# Side-chain preferences of a minibinder against a Paenibacillus SH3 domain-containing protein

The binder covered a patch of strands and adjoining loops on an SH3 domain-containing protein from Paenibacillus. On this surface, a tyrosine and an isoleucine lay among charged and polar side chains.

Target sequence: MSRTYKVIKPHRSNYPQPIRLSAGERVIVGRLDDGPEGWPNWRYCYTLDRKLEGWVPEQIIEKRDQEGIIKEPYCANELNVDPGDIVNVHRELNQWVWCRRKGEEEEWGWVPLDNVEPVE

Starting sequence of the 67-residue minibinder: HNYTEAQLAEIEDLLQAMVEFGERFVEDMLKLAENGDTNPKHIKKAILRFSDISAYLIRRLKETMSQ

Co-folded model of the target and the binder:
């Protein structure tokens, strides 16, 4: 169930080609984002052909050694937003929200939870 | 040590992947240099990708050779 949030800080994507994964897809599992400015529980993954890479929530990875099986469809796209924008949030994972801008039904993307607040 | 045809094919594929990925790492570093890009984050990303993928390929190679 989606909820309405208002953007209170801008966010800009740095990933022009986000990793896209299907349920059951195998991936190469890399580093955790565990530095002082890192986001907890995000794992850096690569497609097996090594053409795409990106941050993936650990919750959707069934990890075995340096490989993982993706449990559900996933896209690492990040949404460009500005303060005052209204977004519909579908899901919150690991301090990020998966959302789309109100009225723009075609583009979904991740935004940090801290950059948004709920609207009553 | 006698490897099956399937093991030899997989070993060759993994070795070719290691060569290809090493060439990609060099290309990434040359592109950074060509663009005058000395941003430590860009350099670190290239190094970490190389490290992640190399570790994976080495493990796959070891597993194949131990079958």
């Amino acid at each position: 169930m989606s909820r309405t949030y208002k953007v209170i800080k801008p966010h800009r994507s740095n990933y022009p080609q986000p990793i896209r994964l299907s349920a059951g897809e195998r991936v190469i599992v890399g580093r955790l984002d565990d530095g002082p400015e890192g986001w907890p529980n995000w794992r850096y993954c690569y497609t097996l052909d090594r053409k795409l890479e990106g941050w993936v929530p650990e919750q959707i990875i069934e990890k075995r050694d340096q490989e993982g099986i993706i449990k559900e469809p996933y896209c690492a796209n990040e949404l460009n937003v500005d303060p005052g924008d209204i977004v519909n949030v579908h899901r919150e994972l690991n301090q990020w929200v998966w959302c789309r801008r109100k009225g723009e039904e075609e583009e979904w993307g991740w935004v940090p939870l801290d950059n948004v607040e709920p609207v009553e | 040590h006698n490897y099956t045809e399937a093991q030899l094919a997989e070993i060759e594929d993994l070795l070719q992947a290691m060569v290809e990925f090493g060439e990609r790492f060099v290309e990434d570093m040359l592109k950074l240099a060509e663009n005058g890009d000395t941003n430590p984050k860009h350099i670190k990303k290239a190094i970490l990708r190389f490290s992640d993928i190399s570790a994976y390929l080495i493990r796959r190679l070891k597993e194949t050779m131990s079958q």

All structures and effects described here came from computation, not experiment. Each design was made from the running best, initially the starting sequence, and compared with it.

## The face of the second helix

Predicted binding remained comparable after the swap of binder Arg60 to Gln. The arginine had only grazed target Glu67, so there was probably little to lose, although the glutamine could not be placed reliably. The swap was not kept.

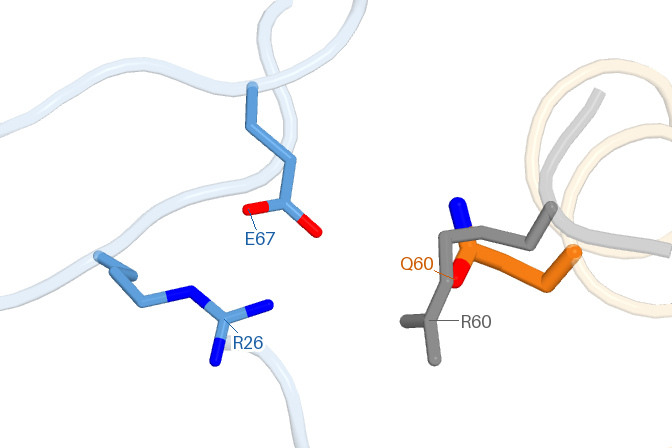
Binder Arg60 to Gln near target Arg26 and Glu67, with the old side chain in gray, the new one in orange and target residues in blue. The close-ups each come from a single predicted structure, whose polar contacts are dashed; a bond that most other predictions lack is treated as absent in the text.

The design combining binder Tyr56 to Phe and Arg60 to Tyr showed a loss in computed affinity. Tyr56 had rested on target Ile28, Gln66 and Glu67, with a hydrogen bond to Glu67. Phenylalanine lacks the hydroxyl for such a bond, but neither new ring had a dependable position, and the loss could not be assigned to either swap.

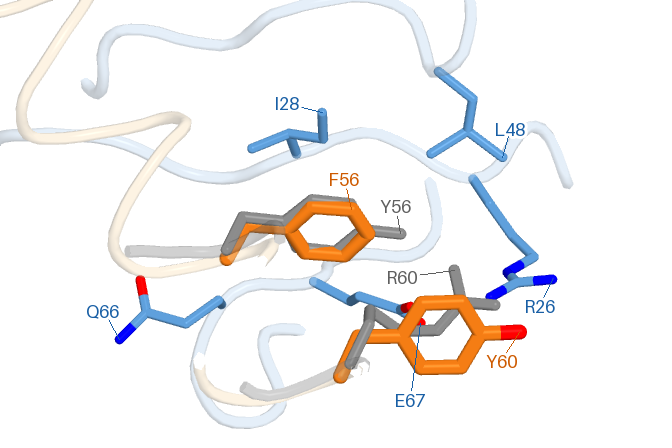
Binder Tyr56 to Phe and Arg60 to Tyr, with target Arg26, Ile28, Gln66 and Glu67.

Binder Ile53 to Tyr amounted to a downgrade in modelled binding. The isoleucine had nestled against target Ile28, Tyr46 and Arg50. The tyrosine's placement was uncertain, but its ring may have been too large for that space.

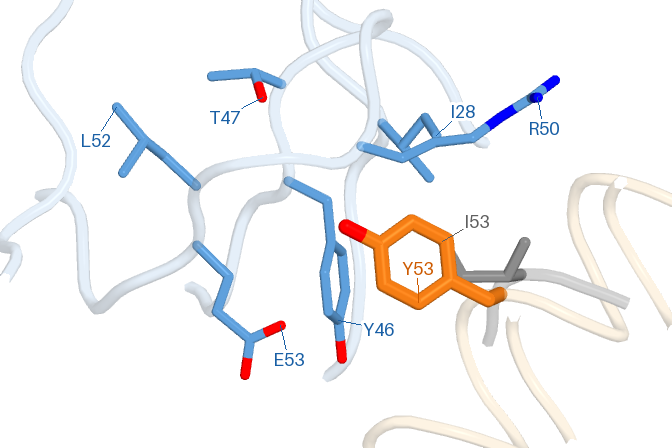
Binder Ile53 to Tyr among target Ile28, Tyr46 and Arg50.

Together, binder Asp52 to Arg and Arg60 to Gln seemed to hurt predicted binding. Asp52 had lain against target Gly30 and Tyr46 and hydrogen-bonded to the latter. Neither replacement was confidently located. Since Gln60 alone had been neutral, the likelier cause was Arg52, a long, positive side chain in place of a short acid.

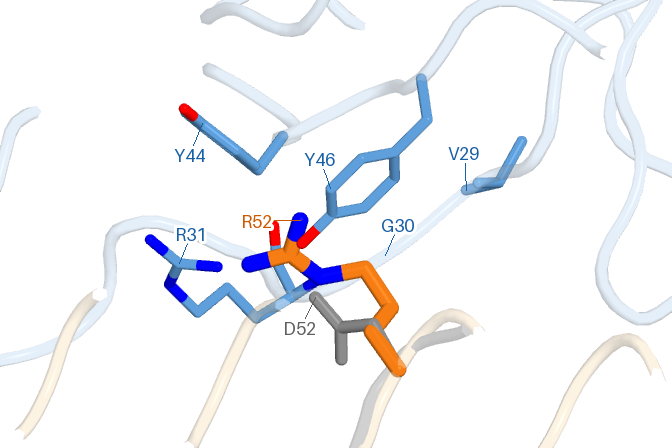
Binder Asp52 to Arg, laid onto the earlier design's pose, with target Gly30, Arg31 and Tyr46.

Modelled binding deteriorated after the swap of binder Leu57 to Lys. The leucine had made only glancing contact with target Arg50. Repulsion between lysine and that arginine was a plausible cause, though the model left the new side chain's position unsettled.

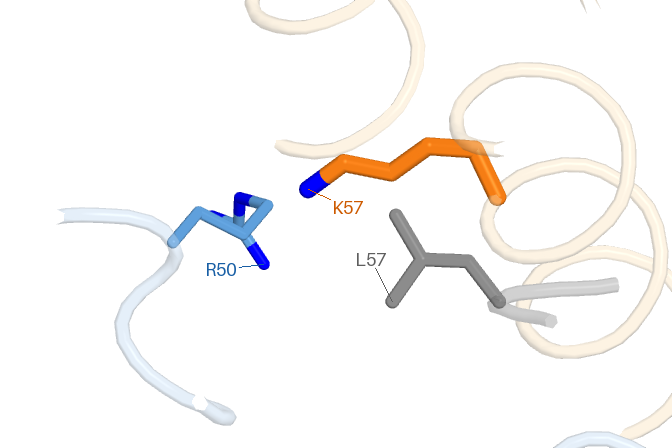
Binder Leu57 to Lys beside target Arg50.

Assessed against the target, binder Ile53 to Gln gave a loss in predicted affinity. No trustworthy arrangement replaced the isoleucine's packing against target Ile28, Tyr46 and Arg50. With both tyrosine and glutamine disfavored, the site appeared to prefer a compact, nonpolar side chain.

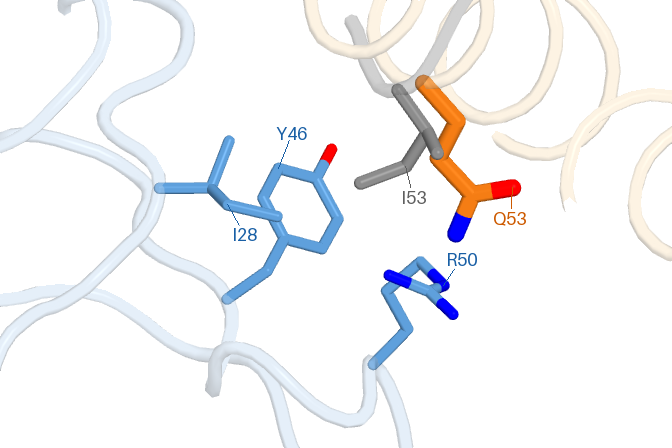
Binder Ile53 to Gln, superimposed on the earlier design's pose, with target Ile28, Tyr46 and Arg50.

The pairing of binder Arg49 to Ala with Leu57 to Met was a downgrade in computed binding. Arg49 had leaned on target Tyr46 and formed a salt bridge with target Glu53, whereas Leu57 had merely brushed target Arg50. Alanine is probably too short to keep either arginine contact, but the new geometry was uncertain and neither swap was tested alone.

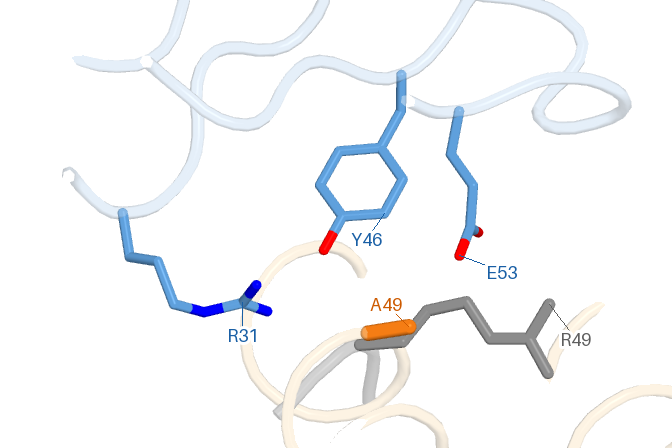
Binder Arg49 to Ala, with target Arg31, Tyr46 and Glu53.

Binder Arg49 to Met with Arg59 to Met appeared neutral for predicted binding. Met49 stayed against target Tyr46 but lost the salt bridge to target Glu53, while Met59 preserved the contacts with target Asp65 and Gln66. This suggested that packing by a long side chain mattered more than charge at position 49. Neither swap was carried forward.

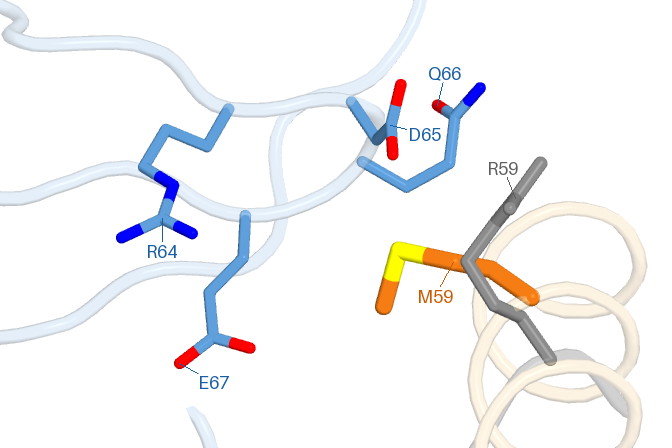
Binder Arg59 to Met beside target Asp65 and Gln66.

After the swap of binder Tyr56 to Val, binding was predicted to deteriorate. Valine could not be positioned with confidence. Being short and a poor helix former, it was unlikely to span target Ile28, Gln66 and Glu67 as the ring had, and its side chain could offer Glu67 no hydrogen bond.

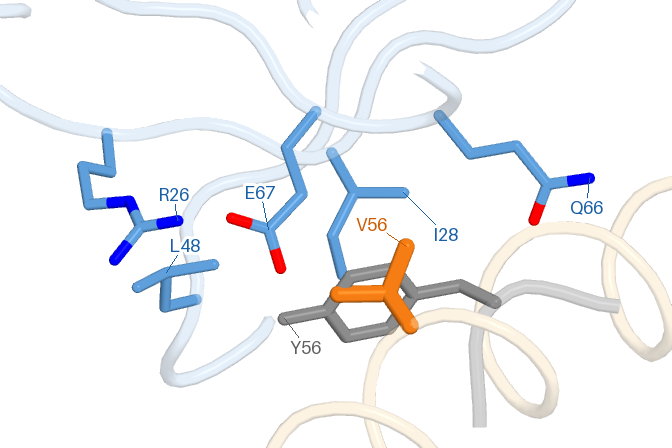
Binder Tyr56 to Val, with target Ile28, Gln66 and Glu67.

The design carrying binder Arg49 to Met and Asp52 to Ser registered a loss in modelled affinity. Both original residues had touched target Tyr46, and the contacts of their replacements were unresolved. Met49 had been tolerated in another pairing, so suspicion fell, without proof, on the shorter, uncharged serine at position 52.

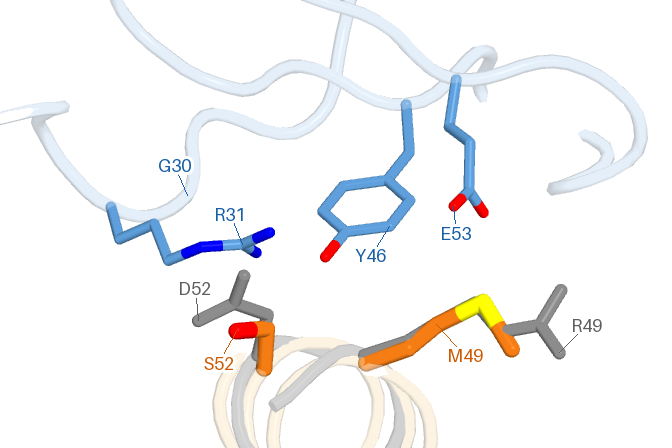
Binder Arg49 to Met and Asp52 to Ser, overlaid on the earlier design's pose, with target Gly30, Tyr46 and Glu53.

## Around target Arg31 and Arg50

Binder Asp52 to Glu represented an upgrade in predicted binding. Glutamate kept the packing against target Gly30 and Tyr46 and the hydrogen bond to Tyr46. It also reached target Arg31, forming a salt bridge with its side chain and a hydrogen bond with its backbone. One extra methylene apparently brought the acid within range, and this design became the running best.

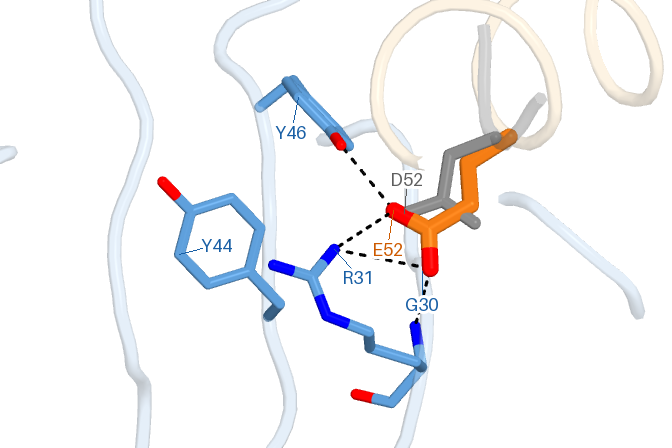
Binder Asp52 to Glu, with target Gly30, Arg31 and Tyr46.

Binder Leu48 to Glu seemed to weaken computed binding. Both side chains lay against target Arg31, and glutamate added a salt bridge, so the contacts alone did not explain the result. The cost of removing water from a second acid near binder Glu52 may have outweighed the new pairing.

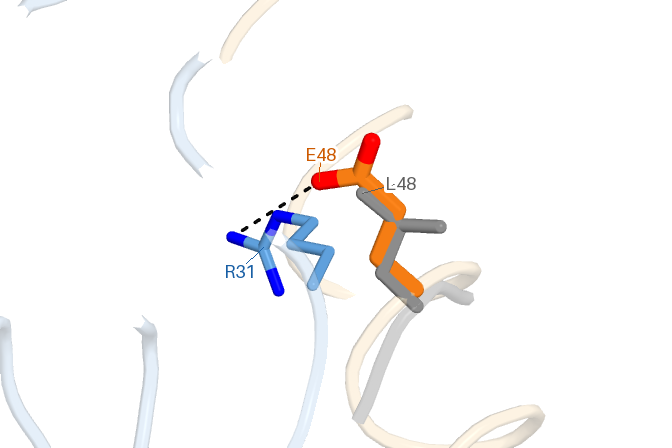
Binder Leu48 to Glu beside target Arg31.

After the swaps of binder Ala17 to Gln and Phe21 to Leu, both in the first helix, predicted binding improved greatly. Position 17 skimmed target Arg50 before and after, while Leu21 lost the phenylalanine's faint contact with it and had no steady target partner. These contacts did not account for so large a gain, and neither swap could be credited alone. Both entered the running best.

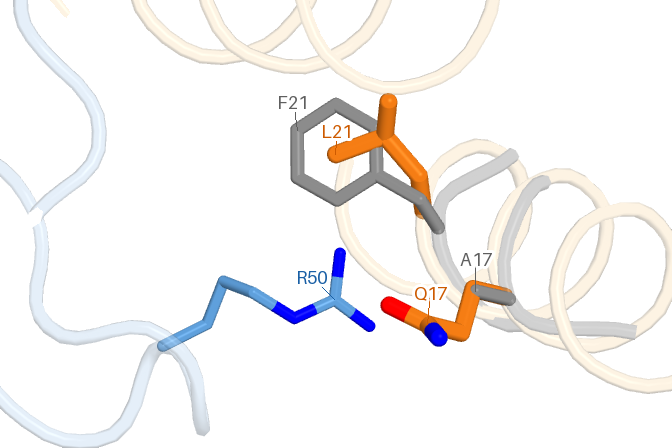
Binder Ala17 to Gln and Phe21 to Leu near target Arg50.

The design with binder Leu48 to Pro showed a drop in computed affinity. Proline still rested on target Arg31, as leucine had. The penalty may instead have arisen within the second helix, since proline lacks the backbone amide hydrogen that helical bonding requires.

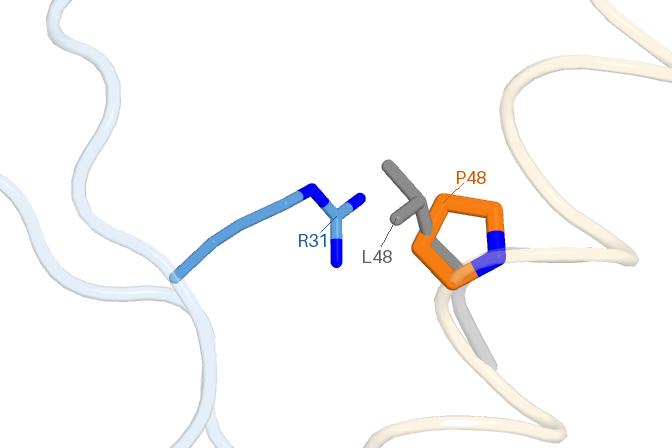
Binder Leu48 to Pro beside target Arg31.

Binder Asp13 to Glu with Gln17 to Glu amounted to a neutral change in modelled binding. Position 13 had no lasting target contact in either form. Glu17 turned a marginal contact with target Arg50 into a salt bridge, yet the design ranked no higher, and the running best stood.

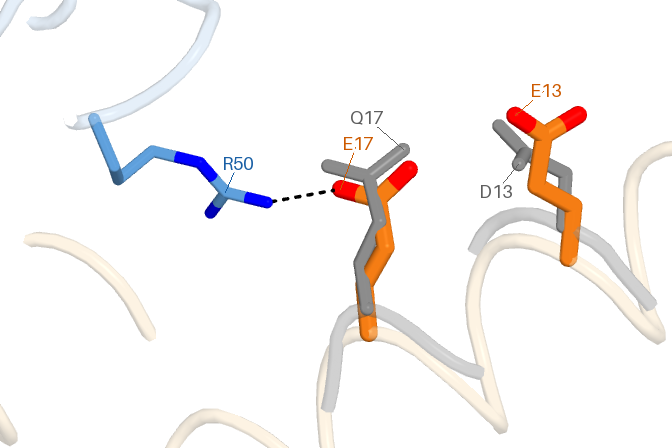
Binder Gln17 to Glu and Asp13 to Glu, with target Arg50.

## The rim of the interface

Binder Ala55 to Lys seemed to leave predicted binding unchanged. Alanine had sat against target Gln66, which lysine scarcely touched, and a salt bridge between binder Lys45 and target Glu53 also disappeared. These contacts apparently contributed little, or their loss was offset. The swap was not retained.

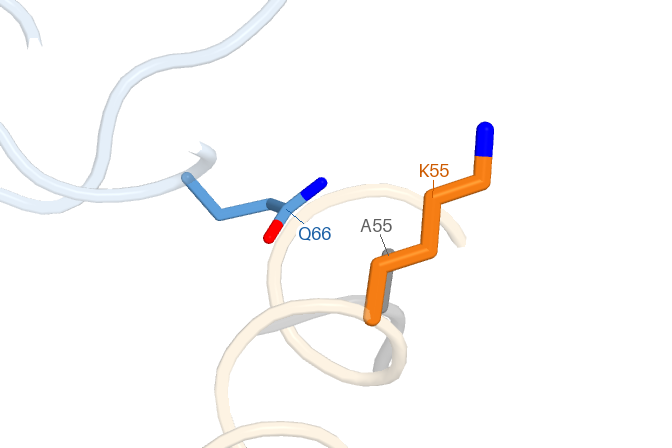
Binder Ala55 to Lys beside target Gln66.

Computed binding improved after the swap of binder Arg24 to Glu. The arginine, on the first helix, had made no consistent target contact, whereas glutamate formed a salt bridge with target Arg50. Placing a complementary charge by this basic loop residue probably explained the gain, and the design became the running best.

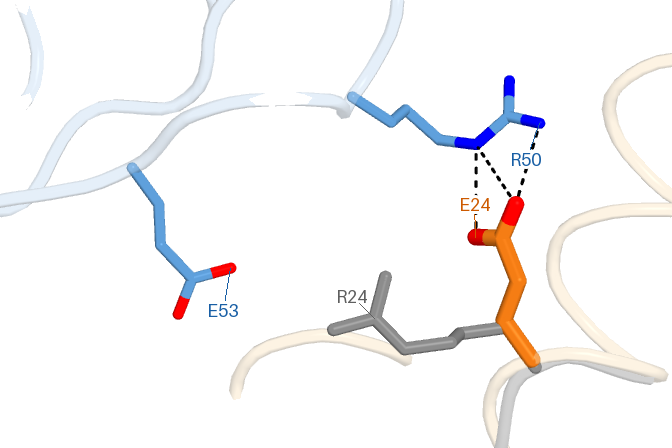
Binder Arg24 to Glu, with target Arg50 and Glu53.

Evaluated against the target, binder Leu48 to Tyr gave no appreciable change in predicted affinity. The ring lay on target Arg31 as leucine had, and binder Arg49 gained a backbone hydrogen bond with target Tyr46. An aromatic side chain thus appeared acceptable here, but leucine was retained.

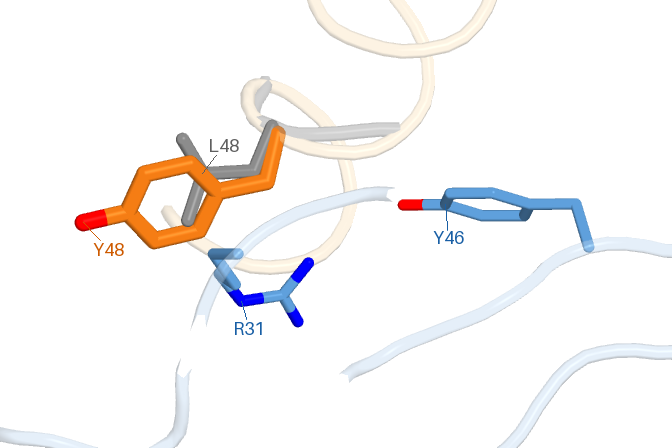
Binder Leu48 to Tyr, with target Arg31 and Tyr46.

## The interface as a whole

The best design overall carried Ala17 to Gln, Phe21 to Leu, Arg24 to Glu and Asp52 to Glu. It ranked far above the start in predicted binding, and its interface was modelled with confidence.

Final sequence: HNYTEAQLAEIEDLLQQMVELGEEFVEDMLKLAENGDTNPKHIKKAILRFSEISAYLIRRLKETMSQ

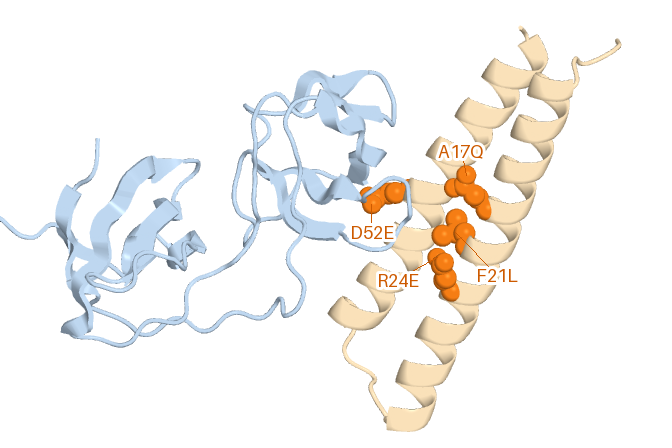
The final complex, with the target in pale blue, the binder in pale orange and the side chains that differ from the start as orange spheres.

The predictions favored a binder whose second helix covered target Ile28 and Tyr46, using a compact hydrophobic residue at position 53, tyrosine at 56 and a long side chain, such as arginine or methionine, at 49. Binder Tyr56 kept its packing in the final model without the hydrogen bond to target Glu67, leaving the hydroxyl's importance open. Target Arg31 was best met by glutamate at binder position 52 and by leucine or tyrosine at 48. On the first helix, the favored residues were Gln17 and Leu21 as a pair, along with Glu24. In the final model, target Arg50 hydrogen-bonded to binder Gln17 and formed salt bridges with binder Glu20 and Glu24.

The predictions disfavored tyrosine or glutamine at binder position 53, valine at 56, lysine at 57, glutamate or proline at 48, and probably arginine or serine at 52. An added salt bridge was not sufficient in itself: acids facing the target's arginines accompanied predicted gains at positions 24 and 52, but not at 17 or 48.